Scientist: The target is a putative restriction-modification system adenine methylase from Thioclava, possibly one domain of it.

Target sequence: MSNNAPTRYYTINQVAEMFGVTRATIDRWHRDRPDFPRKVSLGMNCARFRVADIENWIARVEGERLGV

Starting nanobody: QVQLQESGGGLVQTGGSLRLSCKASGRTSSILVVAWSRQAPGKQREFVASITWSGGATYYSGSVKGRFTVSRDNAKETVYLQMNDLKPEDSAVYYCAAKDRNRFASGRNDYDYWGRGTQVTVSS

Colleague: All the structures and binding changes here are computed predictions, not laboratory measurements.

Scientist: Numbering sequentially along each chain, what does the binder swap Tyr111Phe do?

Colleague: Tyr111, in CDR3, rests against the target's Glu62 and Leu66. The swap is predicted to be neutral, so the starting design remains the parent sequence, on which the next mutant is built. Phenylalanine keeps both contacts, and binder Lys99 now reaches Glu62. The hydroxyl seems dispensable.

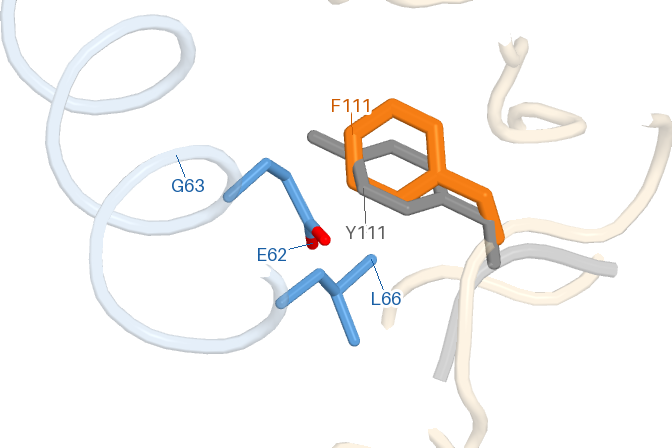
Tyr111Phe, with the old side chain in gray, the new one in orange, and target Glu62, Gly63 and Leu66 in blue. Each close-up shows one of several predicted models, with close polar atoms joined by dashes; the text goes by what most predictions agree on, which may be fewer bonds.

Scientist: What about Thr58Phe, in CDR2?

Colleague: Thr58 only grazes the target's Ala59. Predicted binding is about the same, and the swap is not kept. The ring also just brushes Ala59, so its extra hydrophobic surface apparently goes unused.

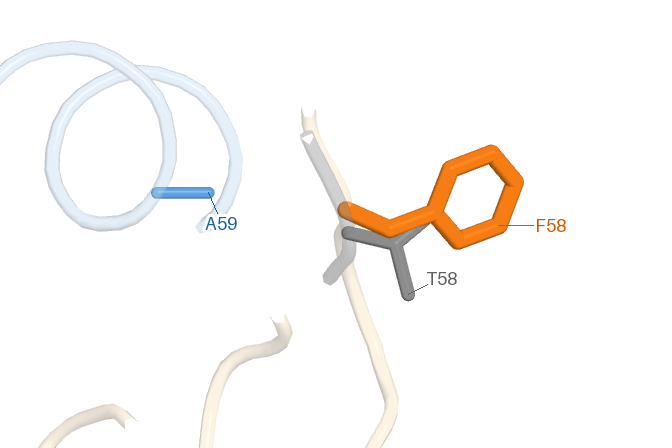
Thr58Phe beside target Ala59.

Scientist: And its neighbor, with Tyr59Asp?

Colleague: Binder Tyr59 lies against Ala59 and Arg60 on a target helix. This swap is predicted to impair binding and is dropped. The mutant cannot be placed reliably on the target. Aspartate might seem a good partner for arginine, but it probably cannot replace the ring's broad packing surface.

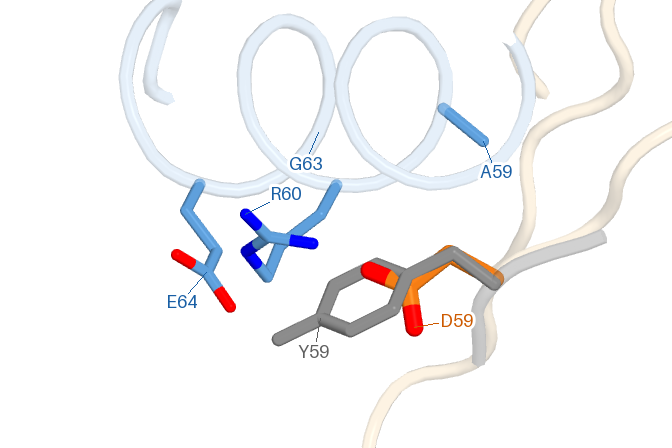
Tyr59Asp with target Ala59, Arg60, Gly63 and Glu64.

Scientist: How does Thr52Pro fare?

Colleague: Thr52, in CDR2, hydrogen-bonds to target Glu55 and nestles against it, Ile58 and Ala59. Proline is predicted to be strongly deleterious, so the parent sequence stays. No dependable pose emerges. Proline lacks the hydroxyl and constrains the backbone, and either could be responsible.

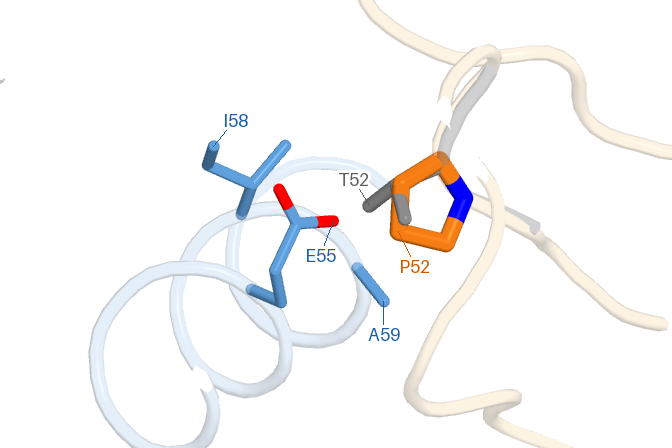
Thr52Pro laid onto the earlier design's pose, with target Glu55, Ile58 and Ala59.

Scientist: What happens with Arg101Tyr/Asn109Leu, in CDR3?

Colleague: Arg101 skims the target's Glu17, Met18 and Phe19, while Asn109 leans on its Arg65. The pair is predicted to impair binding and is discarded. With the pose uncertain and both swaps made together, I cannot say which is responsible or why.

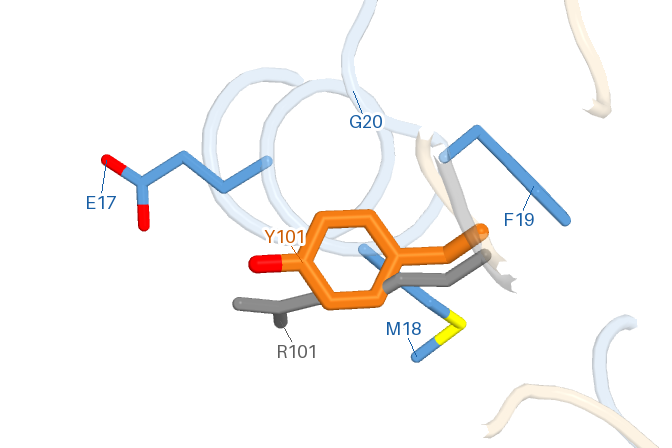
Arg101Tyr with target Glu17, Met18, Phe19 and Gly20.

Scientist: What about Gly55His, in CDR2?

Colleague: Binder Gly55 makes only glancing contact with target Glu55. The swap is predicted to be beneficial, and this mutant becomes the parent sequence. Histidine fits against the target's Tyr10, Val51 and Glu55, hydrogen-bonding to Tyr10 and Glu55, with a backbone hydrogen bond to Glu55 as well. Binder Lys99 also gains contact with target Glu62. A ring that can both pack and hydrogen-bond probably suits this partly polar patch.

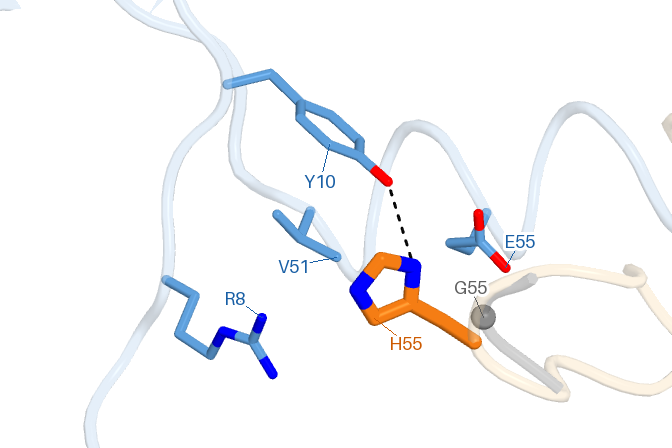
Gly55His with target Arg8, Tyr10, Val51 and Glu55.

Scientist: On that background, what does Tyr59Leu do?

Colleague: It replaces the ring lying over target Ala59 and Arg60. The mutant is predicted to bind less well and is set aside. Its placement is unclear, but hydrophobic character alone seems insufficient here, perhaps because a branched side chain fits differently from a flat ring.

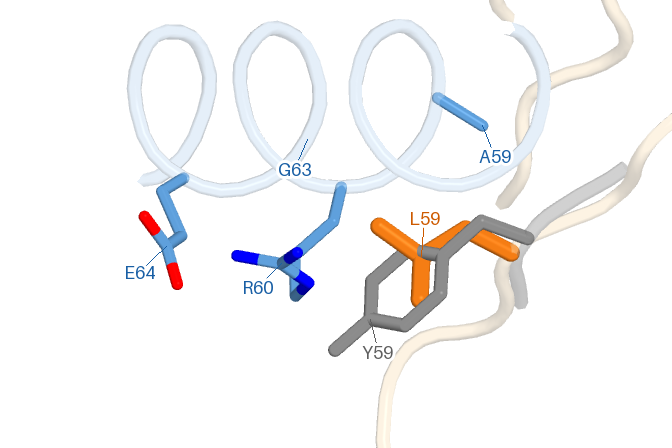
Tyr59Leu with target Ala59, Arg60, Gly63 and Glu64.

Scientist: And Ser54Asn?

Colleague: Ser54, in CDR2, hydrogen-bonds to target Glu55. The swap is predicted to be neutral and is not adopted. Asparagine finds no steady contact, and binder His55 loses its packing against target Tyr10 and a hydrogen bond to Glu55. Those losses seem tolerable, perhaps because other bonds to Glu55 remain.

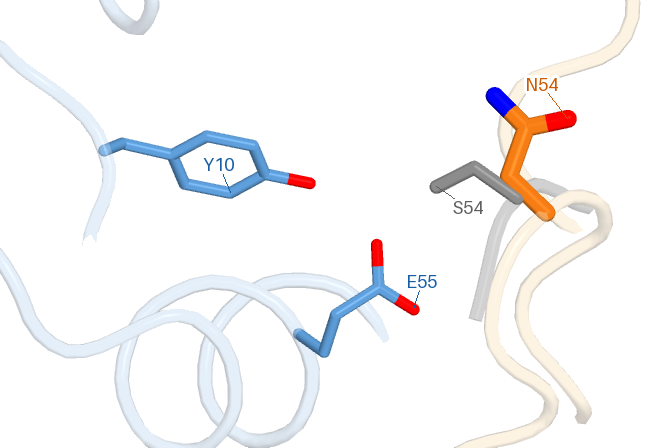
Ser54Asn with target Tyr10 and Glu55.

Scientist: How about Thr52Val/Tyr59Ile?

Colleague: Thr52 bonds to target Glu55 and touches Ile58 and Ala59, while Tyr59 covers target Ala59 and Arg60. Together the swaps are predicted to impair binding severely, so neither is kept. There is no reliable pose. Valine has threonine's shape without its hydroxyl, and isoleucine removes the ring, but this mutant cannot separate those effects.

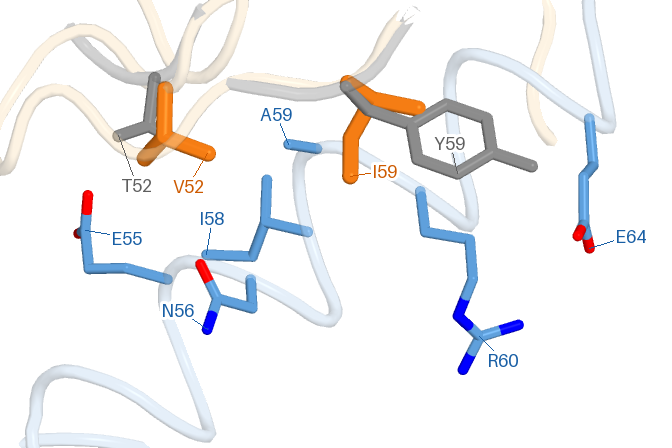
Thr52Val/Tyr59Ile laid onto the earlier design's pose, with target Glu55, Ile58, Ala59 and Arg60.

Scientist: What does Tyr59Asp do now that the binder has His55?

Colleague: The tyrosine still sits against target Ala59 and Arg60. Aspartate is again predicted to be deleterious, leaving the parent sequence unchanged. This time it touches both residues, though the binder shifts. A short, charged side chain presumably packs less effectively, even with the same neighbors.

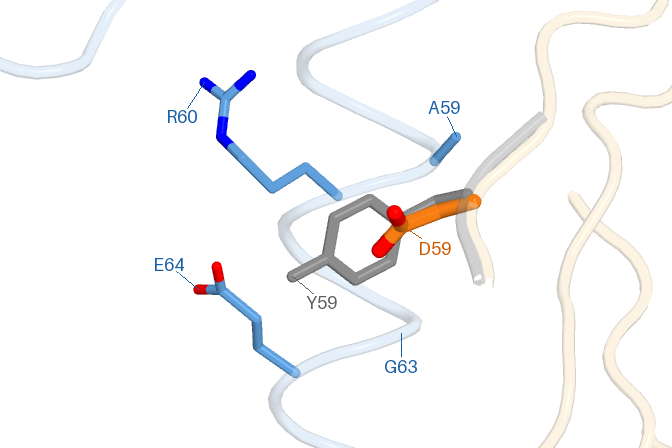
Tyr59Asp near target Ala59, Arg60, Gly63 and Glu64.

Scientist: And Tyr111Phe on this parent sequence?

Colleague: Here Tyr111 hydrogen-bonds to the backbone of target Glu62, besides touching Glu62 and Leu66. The predicted effect is again neutral, and tyrosine stays. Phenylalanine preserves the packing without the bond, suggesting that the bond adds little.

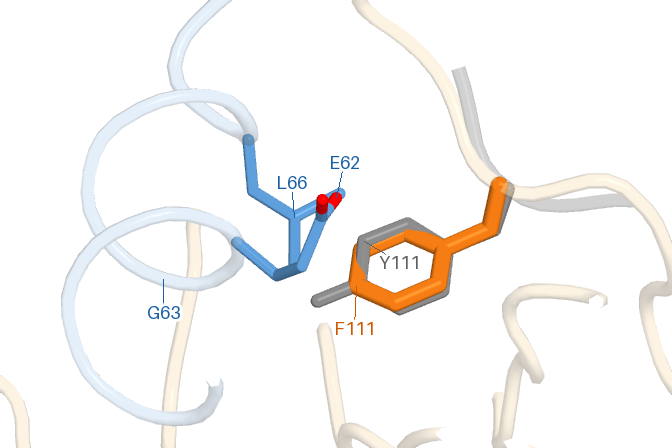
Tyr111Phe near target Glu62, Gly63 and Leu66.

Scientist: What comes of Thr58Trp?

Colleague: Thr58 still scarcely reaches target Ala59. The swap is predicted to make little difference and is not carried forward. Tryptophan's contact is just as marginal, so this side chain probably lies outside the working interface.

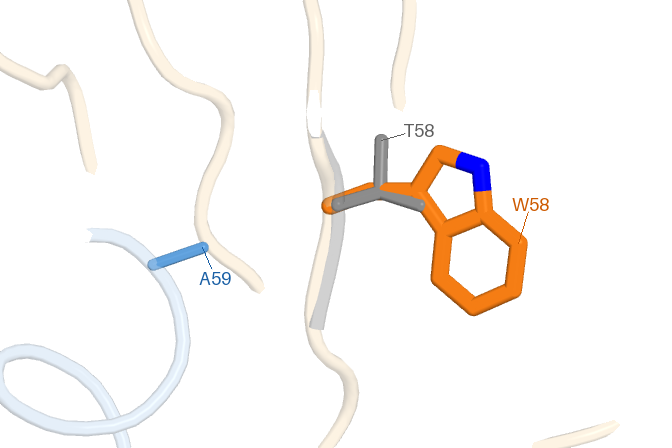
Thr58Trp beside target Ala59.

Scientist: What about Tyr59Ile by itself?

Colleague: That again changes the residue resting on target Ala59 and Arg60. It is predicted to be strongly deleterious and is dropped. No trustworthy pose results. Beyond the loss of the ring, branching next to the backbone may fit poorly. This swap alone could account for the Thr52Val/Tyr59Ile result, leaving valine's effect unknown.

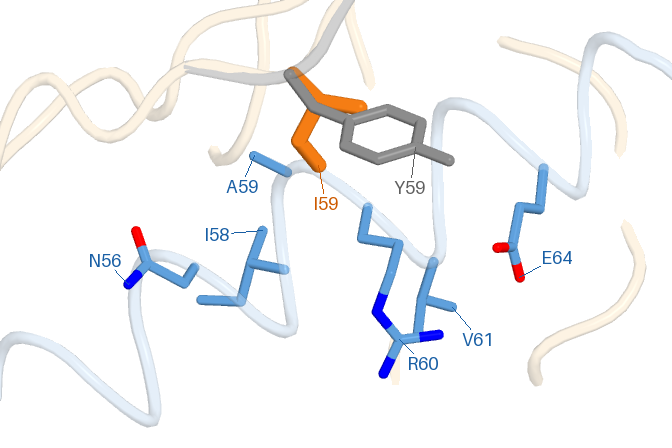
Tyr59Ile laid onto the earlier design's pose, with target residues including Ala59, Arg60 and Glu64.

Scientist: How does Asn102Gly fare, in CDR3?

Colleague: Asn102 just brushes Gly20 in a target loop. The swap is predicted to improve binding and joins His55 in the parent sequence. Glycine lightly touches target Met18, Phe19 and Gly20, while binder His55 loses its packing against target Tyr10. These contacts do not really explain the gain, though glycine may let CDR3 bend more comfortably.

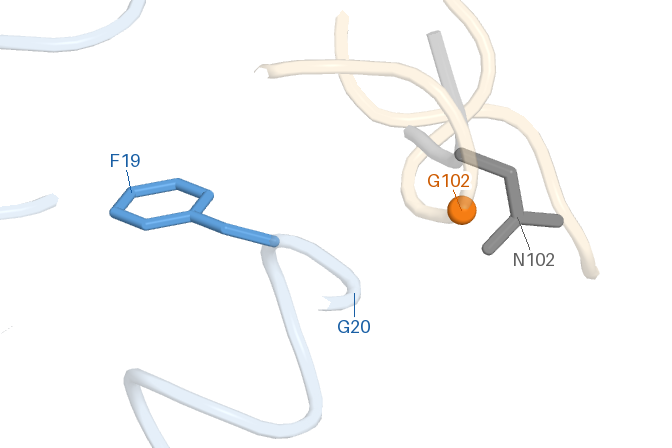
Asn102Gly with target Phe19 and Gly20.

Scientist: And Tyr59Arg/Gly102Asp?

Colleague: Tyr59 now contacts target Ala59, Arg60 and Glu64, and Gly102 skims target Met18 through Gly20. This pair is predicted to impair binding greatly, so the parent sequence stands. The new contacts cannot be established. Arginine might be repelled by target Arg60, and aspartate might restrict CDR3, but neither swap is isolated.

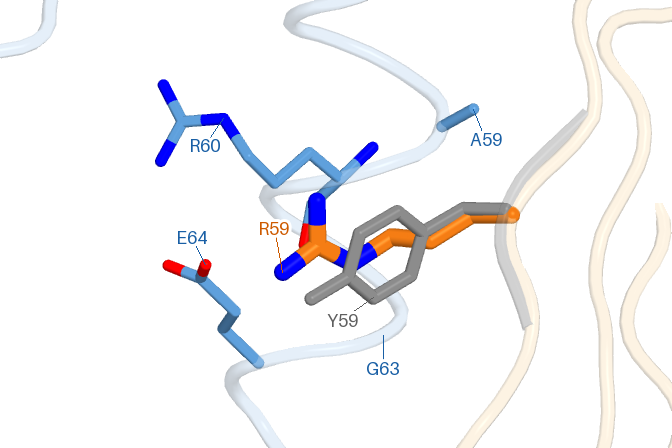
Tyr59Arg laid onto the earlier design's pose, with target Ala59, Arg60, Gly63 and Glu64.

Scientist: What happens with Thr52Tyr/His55Ile?

Colleague: Both old residues hydrogen-bond to target Glu55. Thr52 also touches target Ile58 and Ala59, while His55 bonds to target Tyr10 and meets Val51. The combination is predicted to be highly deleterious and is discarded. Its pose is uncertain. Tyrosine may crowd the helix, and isoleucine's side chain cannot hydrogen-bond, though their separate costs are unknown.

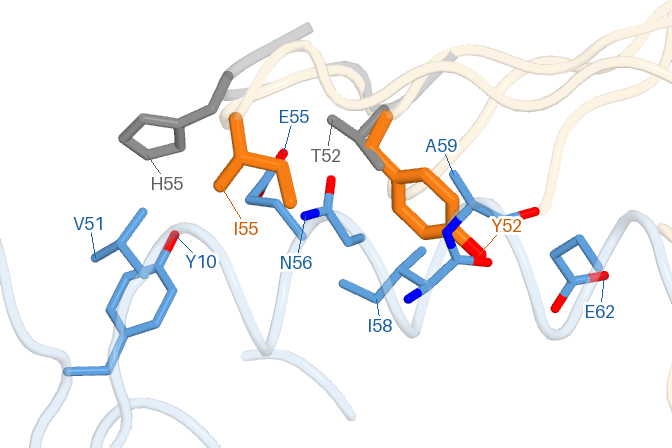
Thr52Tyr/His55Ile laid onto the earlier design's pose, with target Tyr10, Val51, Glu55, Ile58 and Ala59.

Scientist: What about Ala98Arg/Phe104Leu, in CDR3?

Colleague: Ala98 has no consistent target contact, whereas Phe104 sits among the target's Phe19, Trp29, Trp57 and Glu62. The pair is predicted to improve binding greatly, and the mutant becomes the parent sequence. The binder shifts, with Leu104 settling against target Gly20 and Val21 and Arg98 grazing target Leu66. Binder Ala35 now meets target Gly63 and Leu66, and binder Ser37 meets target Gly67.

Meanwhile, target Glu62 loses its contact with binder Val33 and its backbone hydrogen bond with binder Tyr111, and target Trp29 parts from binder Ala105. The benefit may come from better overall seating along the target's last helix, but neither swap can be credited alone.

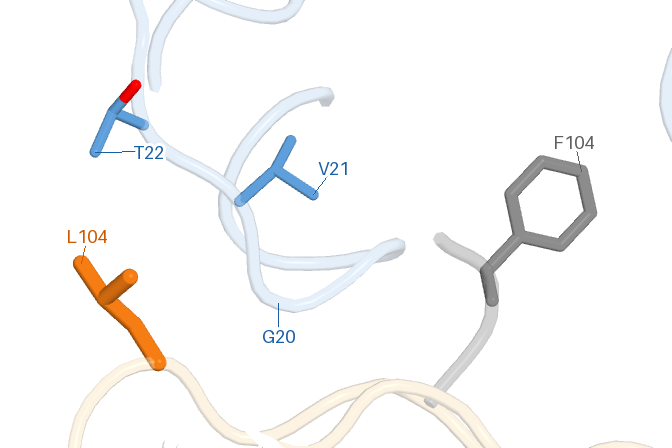
Phe104Leu, with the old binder laid onto the new pose, beside target Gly20, Val21 and Thr22.

Scientist: What does Gly102Asn do in this setting?

Colleague: Gly102 now forms a backbone-to-backbone hydrogen bond with target Met18. Restoring asparagine is predicted to be deleterious, so glycine stays. Asparagine instead lies against target Phe19 and bonds to its backbone, while binder Leu32 loses contact with Met18. As before, glycine probably allows a loop shape that asparagine adopts less easily.

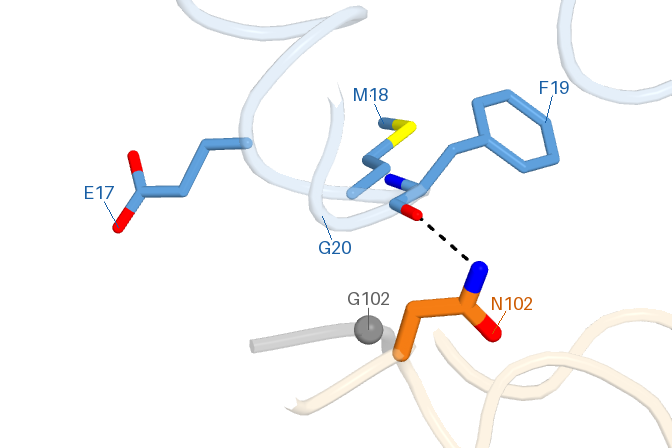
Gly102Asn with target Glu17, Met18, Phe19 and Gly20.

Scientist: Which design comes out best overall?

Colleague: The Gly55His/Ala98Arg/Asn102Gly/Phe104Leu mutant, which is predicted to bind far better than the start and has a confidently modelled interface.

Its sequence is: QVQLQESGGGLVQTGGSLRLSCKASGRTSSILVVAWSRQAPGKQREFVASITWSHGATYYSGSVKGRFTVSRDNAKETVYLQMNDLKPEDSAVYYCARKDRGRLASGRNDYDYWGRGTQVTVSS

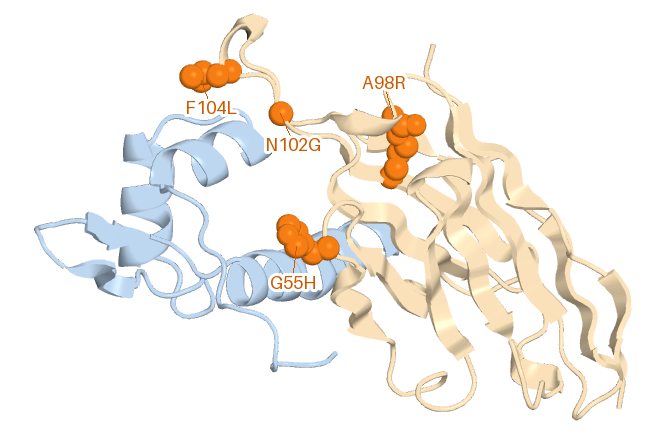
The whole final complex, with the target in pale blue, the binder in pale orange, and side chains that differ from the start as orange spheres.

Scientist: So what does this target want from a binder?

Colleague: The predictions favor a CDR2 that surrounds target Glu55 with hydrogen-bonding groups: a compact threonine at binder position 52 and a histidine at 55, which also reaches target Tyr10 and Val51. At binder position 59 they favor tyrosine, which in the final complex covers target Ala59, Arg60 and Glu64 and hydrogen-bonds to Glu64.

In CDR3 they favor glycine at 102, against the backbone of target Met18, and Arg98 and Leu104 as a pair. In that pose, binder Leu32 meets the hydrophobic target residues Met18, Phe19 and Ile58. Binder Ala35, Ser37, Phe47 and Trp114 line the target's stretch from Gly63 to Gly67, and binder Asp112 forms a salt bridge with target Arg65, although no swap tests those positions.

Aromatic bulk at binder position 58, asparagine at 54 and phenylalanine at 111 offer no predicted gain. The predictions argue against proline at 52, asparagine at 102, replacing Thr52 and His55 together with tyrosine and isoleucine, and trading the ring of Tyr59 for aspartate, leucine or isoleucine.